Q: The target is an ImmA/IrrE family metallo-endopeptidase from Lactococcus.

Target sequence: MNFELKEFTNISNCYHSFNVINEEHFEAYCEYLIKEMSYYFNKTLPKGLSILNPNPLKDLPQYFYPNTIYLHIGDGLRESQVTYQLAHEMCHYFISTGIKNDSLAYFEESLCELSSHFFLRKKTKFYLNSGLIDLVEYAHYLTDYSSDELASATECDLYFSTSYYRYDRNNNKHIVKLLLPIFENNPTLWEEVPNLAEIEASTIGELLDLWKNKATAVHKKAIQEIQNIFK

Starting minibinder: MKFKSKKQLRFALKFLLAILKEFYGIDLDVDDFDLDSFDDEEVVEQIVDIIRKKNSSLSKSYIKSDLRFGASMEDLFDDDFFD

Computed backbone of the complex, before any changes:
């Protein structure tokens, strides 16, 4: 027996033309992130989750309900890229069925993009504080990836999205820039994010009011700060 | 589980202990383990046993997963990543 089977995920280099050069690096990146995100979202570890990196690379990273994630990570060796893409899709996975109203789906997309930056920066801080000099020197490759992705976003008026605007990367990244300090100051707020799938609302204001009412008392101030962004 | 060297084993253990301190509040040092008297399989079982005595909710597979991650990172750095 090869020691132990992984109990919580089905990580796969699916199909023969898969470009992941070192499966051990890729699996390690995925397992660390999935454990960390399960902790922050206060969810059990996934069972039966398939993570695929198809070839050719024409598909964007995507979560397919209930248990499939596609990545676009080339050879799979860049921890920053794997973390960035997988965190986004894992956030969808933990929200499960998703925000019910399509006109509010941009908020879910913004939270999923936010999770990419939050967990890259969290891992950066862990490496910087690890006491392992090689990890300290390596840490900037993670935070630089996050900073480069956010640098392209220009300031814009926030707007309520239609189904077309849920894919507006500039608007979503602007929202991320506003949400990131709130979540970093209140990291247990991730526990409340899956509850968004249970809320029926027609406007962002109604969604956030109902979300605040559903949240535990310790998180209501942080959700109020989020409400203020959209007023 | 096998390591390429004692250097890799020590790095992987330090990596695992850093995770345990960060996420579980477990404060162990690499010197709390006997890495010299045993083969790699026995060392890994020692690591699992000591950690699970501190927190029995940590599964053997979780501990081994983070140990493998540490070994993987040491391997990356040995390949002249910084050069």
């Amino acid at each position: 027996m090869n020691f132990e089977l992984k109990e919580f995920t089905n990580i796969s280099n699916c199909y023969h033309s898969f470009n992941v050069i070192n499966e051990e690096h890729f699996e390690a990146y995925c397992e660390y992130l999935i454990k960390e995100m399960s902790y922050y979202f206060n969810k059990t570890l996934p069972k039966g989750l398939s993570i695929l990196n198809p070839n050719p690379l024409k598909d964007l990273p995507q979560y397919f309900y209930p248990n499939t994630i596609y990545l676009h990570i080339g050879d799979g060796l860049r921890e920053s890229q794997v973390t960035y893409q997988l965190a986004h899709e894992m956030c969808h996975y933990f929200i499960s069925t998703g925000i019910k109203n399509d006109s509010l789906a941009y908020f879910e997309e913004s939270l999923c993009e936010l999770s990419s930056h939050f967990f890259l920066r969290k891992k950066t801080k862990f490496y910087l504080n690890s006491g392992l000099i090689d990890l300290v020197e390596y840490a900037h490759y993670l935070t630089d990836y996050s900073s480069d992705e956010l640098a392209s976003a220009t300031e814009c008026d926030l707007y309520f999205s239609t189904s077309y605007y849920r894919y507006d990367r500039n608007n979503n990244k602007h929202i991320v820039k506003l949400l990131l300090p709130i979540f970093e100051n209140n990291p247990t707020l991730w526990e409340e994010v899956p509850n968004l799938a249970e809320i029926e609302a027609s406007t962002i204001g109604e969604l956030l009011d109902l979300w605040k009412n559903k949240a535990t008392a310790v998180h209501k101030k942080a959700i109020q700060e989020i409400q203020n962004i959209f007023k | 589980m096998k390591f390429k060297s004692k250097k890799q084993l020590r790095f992987a253990l330090k990596f695992l202990l850093a995770i345990l301190k960060e996420f579980y509040g477990i404060d162990l040092d690499v010197d709390d383990f006997d890495l010299d008297s045993f083969d790699d399989e026995e060392v890994v079982e020692q690591i699992v046993d000591i950690i699970r005595k501190k927190n029995s909710s940590l599964s053997k597979s979780y501990i081994k997963s983070d140990l493998r991650f540490g070994a993987s990172m040491e391997d990356l750095f040995d390949d002249d990543f910084f050069d």

Every structure here is a prediction, and every verdict on binding is computed from those structures rather than measured.

Briefly, what does K60->R in the binder do to binding?

A: It has essentially no predicted effect. Position 60 is on the binder's helix 3, and neither lysine nor arginine keeps a steady contact with the target there. The swap preserves the positive charge and adds nothing to the interface. The starting design remains the parent, meaning the best design so far, on which the next variant is built.

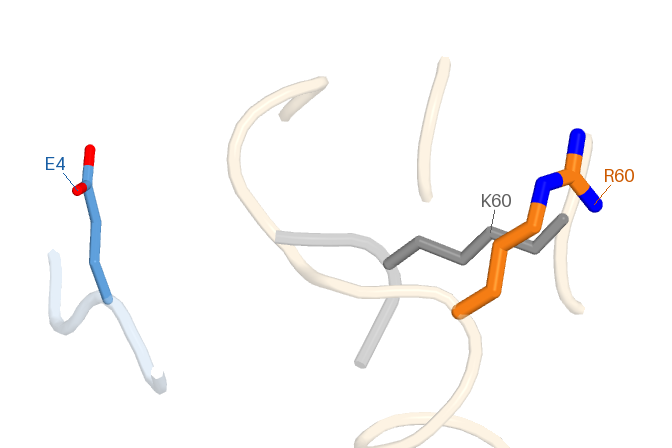
Close-up of K60->R, with the old side chain in gray, the new one in orange and target residues, here E4, in blue. Dashes in these pictures mark polar contacts in a single prediction; only those that persist from model to model count as bonds in the text.

Q: Tighter or looser binding after R68->A?

A: Looser, by prediction, so the arginine stays. R68, on helix 3, only grazes target E31, and alanine has no lasting contact at all. Binder F82 also loses touch with target D134. Such a light contact may understate the arginine's role, since a positive side chain can attract an acidic surface without sitting tightly against it.

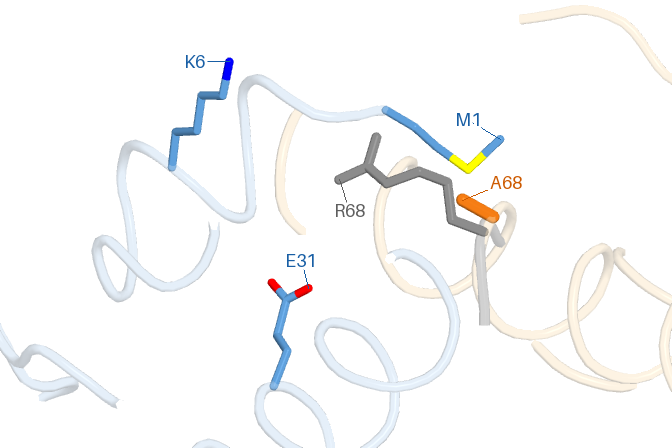
The binder's R68->A mutation, shown with target M1, K6 and E31.

Q: What is the net effect on binding when the parent takes K60->N?

A: No net effect is predicted, and the parent stands. Asparagine is shorter than lysine and uncharged, but it likewise finds no steady partner on the target. The charge at this position appears to matter little.

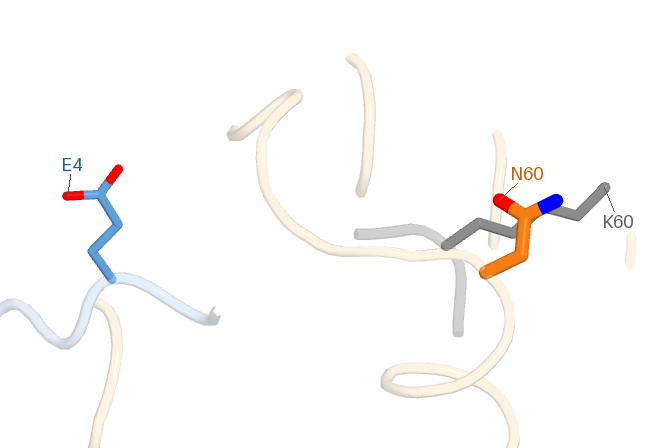
The binder's K60->N mutation, shown with target E4.

Q: Suppose A18->L goes in. What happens to binding?

A: Predicted binding stays put, so the mutation is not kept. On helix 1, A18 rests against target F126. Leucine keeps that contact and also reaches target S130 and L132, while the binder shifts its pose. The adjustment needed to fit the larger side chain may cancel the value of the extra contact.

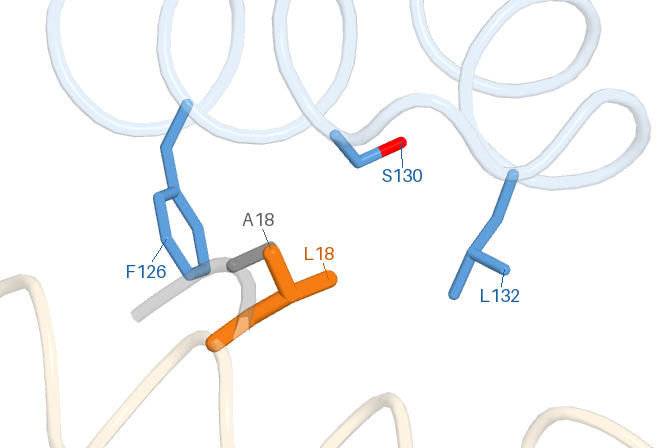
A18->L on the binder, with target F126, S130 and L132.

Q: Briefly, F77->E and binding?

A: It impairs predicted binding severely, and F77 stays. This helix 3 phenylalanine lies against target D134, L135 and Y138. With glutamate, the binder cannot be placed on the target with confidence, so there are no new contacts to read. A likely cause is that the mutation strips a ring from a largely hydrophobic patch and puts a negative charge beside the target's aspartate.

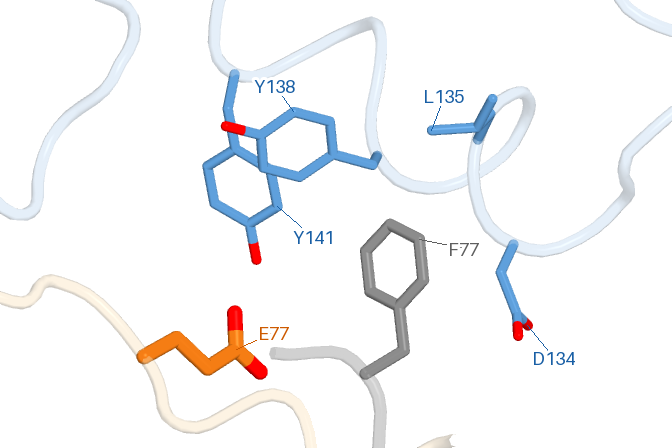
The F77->E variant laid onto the parent's pose, with target D134, L135, Y138 and Y141.

Q: Tighter or looser after A18->F?

A: Much looser in the prediction, so alanine remains. The ring still meets target F126 and extends to N129 and S130. Elsewhere, binder Y62 gains a hydrogen bond to target K35, but binder I19 comes away from target Y32. Since leucine is tolerated at 18, the trouble is probably the bulkier, rigid ring, which may keep the neighboring part of helix 1 from settling.

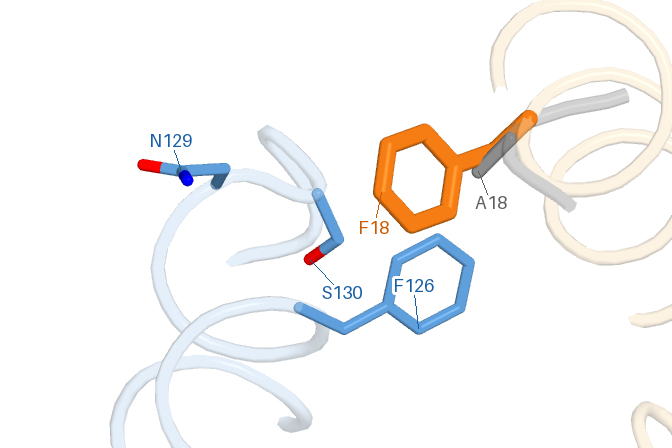
A18->F on the binder, with target F126, N129 and S130.

Q: What is the net effect of the F15->I variant?

A: A large net loss in predicted binding, and it is dropped. F15, on helix 1, nestles among target Y127, L132 and L135. Isoleucine keeps the leucines but misses Y127. Binder F11 also parts from target L132, and binder F69 from target Y29. Being hydrophobic is apparently not enough here: the ring's reach and flat shape seem to support packing on both helices.

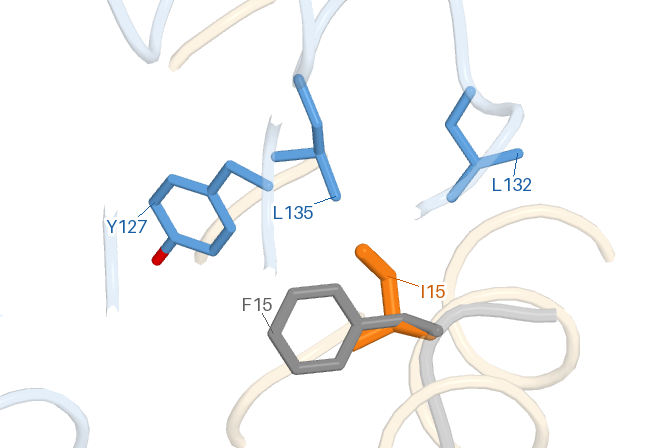
The binder's F15->I mutation, shown with target Y127, L132 and L135.

Q: If L76->A is introduced, what happens to binding?

A: Modelled binding decreases, so the parent is unchanged. L76, on helix 3, leans on target Y138, which alanine cannot reach. Binder A18, Y24 and D75 pick up contacts with target S130, F3 and H25, respectively. Meanwhile, binder F15 loses target Y127, binder F82 loses target D134, and binder S65 loses its hydrogen bond to target E31. The cost may come from this wider rearrangement as well as from the missing leucine.

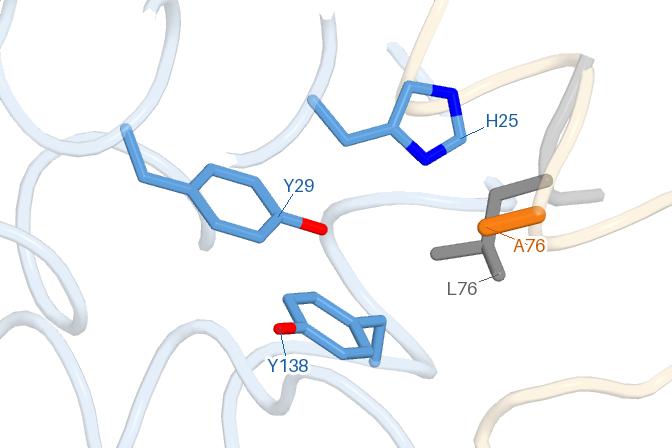
L76->A on the binder, with target H25, Y29 and Y138.

Q: Briefly, what does S65->I do to binding?

A: It greatly improves predicted binding, and this variant becomes the parent. The helix 3 serine forms a hydrogen bond with target E31. Isoleucine gives that up and fits against target T9, E31 and K35. The pose shifts, bringing binder F15 to target Y32, binder F23 to target K122 and binder Y62 to target Y39. Glutamate and lysine have nonpolar stems beneath their charged tips, and covering those is plausibly worth more than a hydrogen bond that water could also supply.

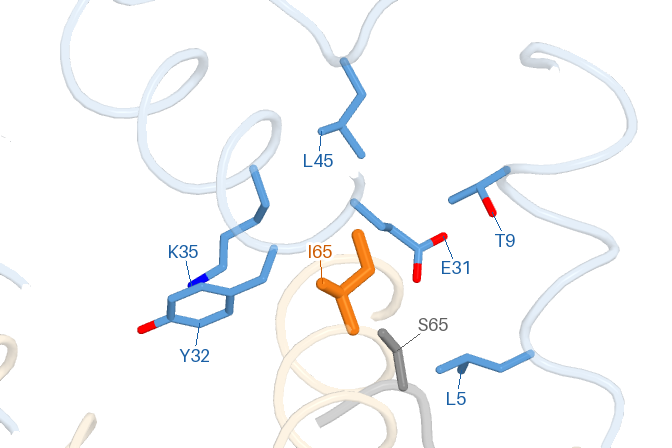
S65->I on the binder, with target residues including T9, E31, Y32 and K35.

Q: Tighter or looser binding after S72->A?

A: Tighter, as computed, and the mutation joins I65 in the parent. Position 72, on helix 3, makes a backbone hydrogen bond with target H25. Alanine keeps that bond and also tucks against the histidine. Binder D75 now meets H25 too, and binder I65 reaches target Y32, although binder F69 leaves target A28. Closer packing and alanine's stronger preference for helices could both contribute.

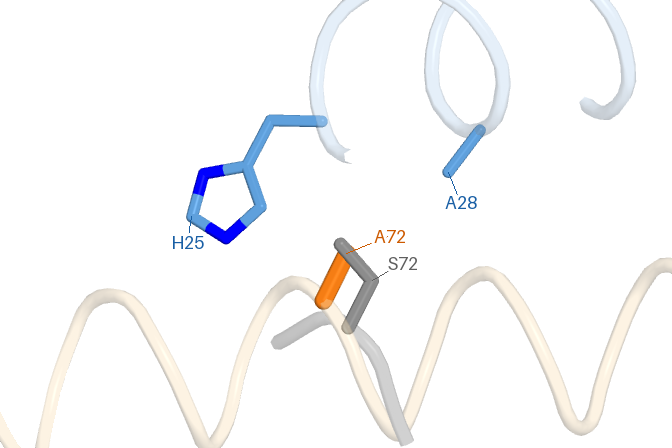
The binder's S72->A mutation, shown with target H25 and A28.

Q: What is the net effect when the parent is altered by F23->R?

A: A net gain in predicted binding, so R23 is carried forward. On helix 1, phenylalanine touches target K122 and F126. Arginine instead forms a salt bridge with target E36 and lies along Y39, which seems to outweigh sitting near the like charge of target K35. Binder F15 regains target L132. The gain comes despite the loss of binder A72's backbone hydrogen bond to target H25, and of the contacts from binder Y62 and L76 to target Y39 and Y138, respectively.

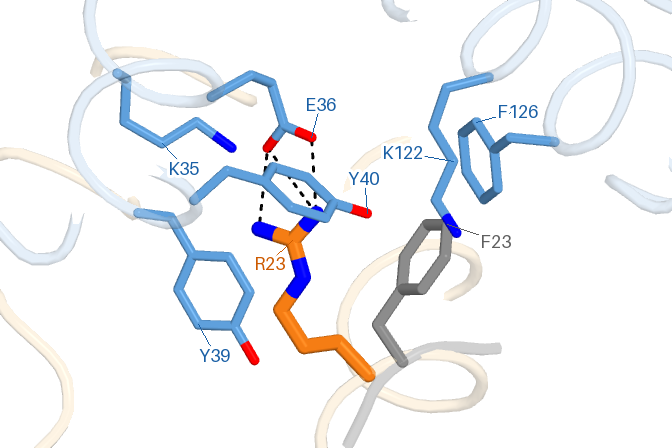
F23->R on the binder, with target K35, E36, Y39, Y40, K122 and F126.

Q: Suppose Y62->D is introduced. What happens to binding?

A: Binding is expected to stay about level, and the parent keeps Y62. This helix 3 tyrosine touches target K35 and L45, while aspartate keeps only K35. Binder D66 also ends up near the like charge of target E36. Attraction to the lysine might offset these changes, or the ring may simply contribute little.

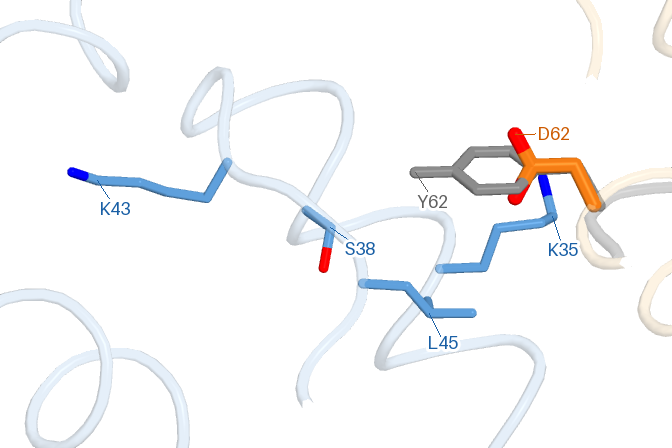
The binder's Y62->D mutation, shown with target K35, S38, K43 and L45.

Q: Briefly, I65->S and binding?

A: It impairs predicted binding badly, so I65 stays. Serine restores the hydrogen bond to target E31 and still touches K35, but loses the isoleucine's packing against target E31 and Y32. Binder F69 slips from target E79 and Y127 toward A28. Other gains, such as binder L76 returning to target Y138, do not make up the difference. The reversal supports the view that nonpolar bulk matters at 65, even with A72 and R23 present.

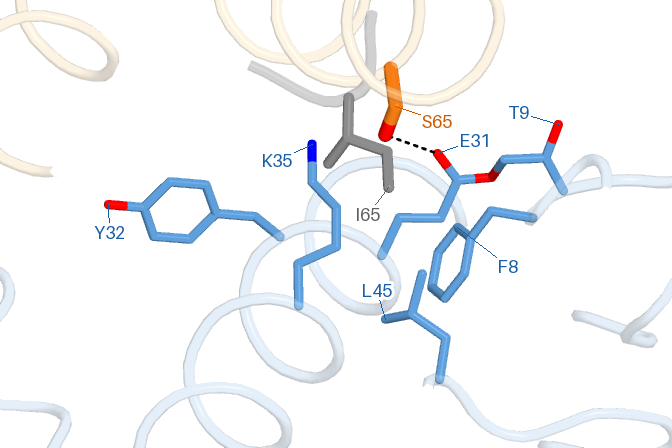
I65->S on the binder, with target residues including E31, Y32 and K35.

Q: Tighter or looser after R23->L?

A: Far looser, according to the prediction, and R23 is retained. Leucine only brushes target E36, with no salt bridge and no contact with Y39. Binder F11 and F15 both lose target L132, though binder A72 recovers its hydrogen bond to target H25 and binder L76 its contact with target Y138. With phenylalanine and leucine both trailing arginine, this site appears to prefer a long, positive side chain to a hydrophobic one.

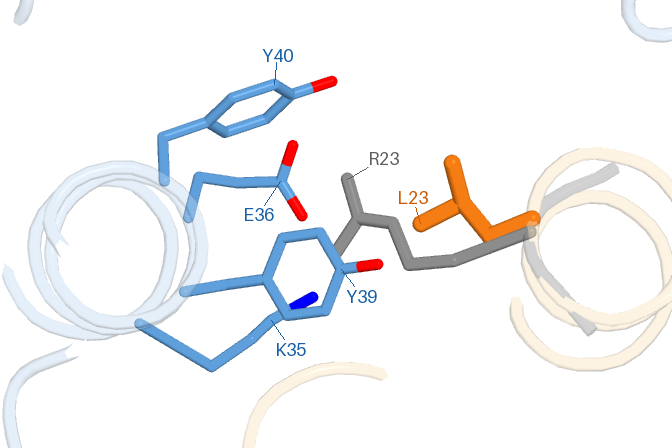
R23->L on the binder, with target K35, E36, Y39 and Y40.

Q: What is the net effect of the I65->L variant?

A: A net loss in modelled binding, so the parent stands. Leucine holds on to target E31 and K35 but misses Y32. The two side chains are equal in size and similarly hydrophobic, which points to shape. Isoleucine branches closer to the backbone and may fill this spot more snugly.

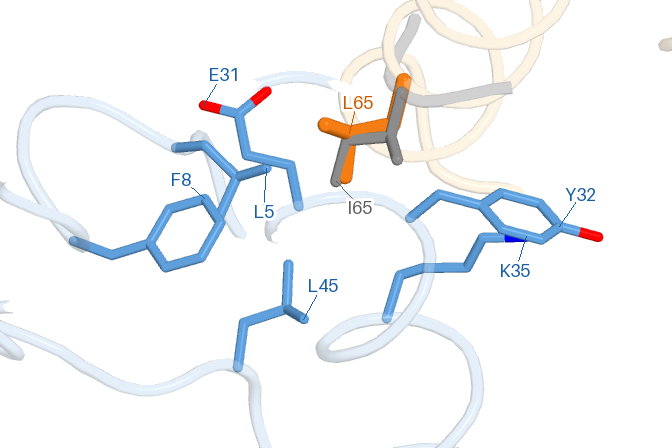
I65->L on the binder, with target L5, F8, E31, Y32, K35 and L45.

Q: And if K14->V is introduced, what happens to binding?

A: Predicted binding stays put, and the mutation is not adopted. Lysine and valine both touch target L132 from helix 1, and a new contact between binder M73 and target L135 brings no clear benefit. Position 14 probably offers some nonpolar surface, with no need for a charge.

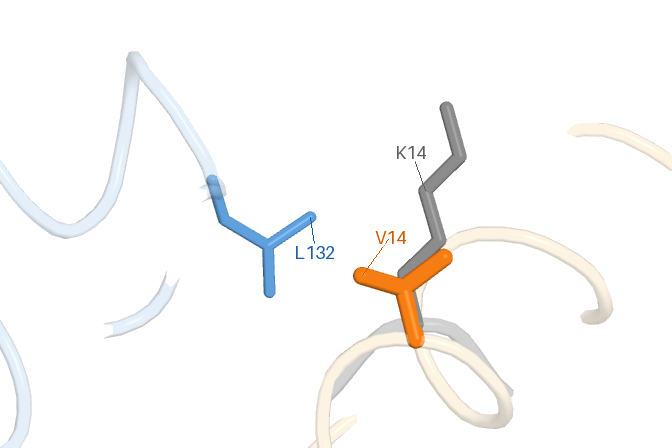
The binder's K14->V mutation, shown with target L132.

Q: Which design comes out best overall?

A: The one carrying F23->R, S65->I and S72->A. It is predicted to bind far better than the starting design, and its interface is modelled with confidence.

Final sequence: MKFKSKKQLRFALKFLLAILKERYGIDLDVDDFDLDSFDDEEVVEQIVDIIRKKNSSLSKSYIKIDLRFGAAMEDLFDDDFFD

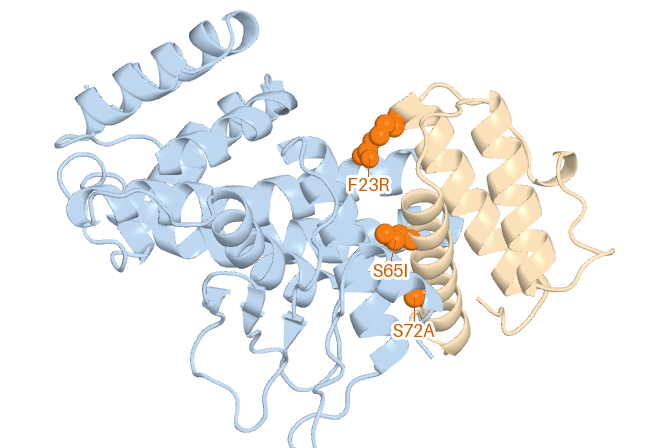
The whole final complex, with the target in pale blue, the binder in pale orange and the side chains that differ from the start as orange spheres.

Q: What does this target want from a binder?

A: The predictions favor aromatic side chains against its hydrophobic surface. Binder F15 sits among target Y32, F126, L132 and L135, and binder F77 against target D134, L135 and Y138. Binder F69, F81 and F82 extend that packing, though no variant tests them. At binder position 65, isoleucine is favored over leucine and strongly over serine, covering target E31, Y32 and K35. At 72, alanine suits target H25 better than serine does.

Near the target's acidic residues, the predictions favor arginine. In the final model, binder R23 forms a salt bridge with target E36, and binder R68 pairs with target E27 and E31. Binder positions 14, 60 and 62 tolerate the substitutions tried.

The predictions argue against a negative charge at binder position 77, isoleucine in place of the ring at 15, and a hydrophobic residue at 23. They also disfavor a ring at 18, where alanine or leucine fits. Trimming R68 or L76 to alanine is best avoided too, although both results come from the starting design, and L76 has no steady target contact in the final one.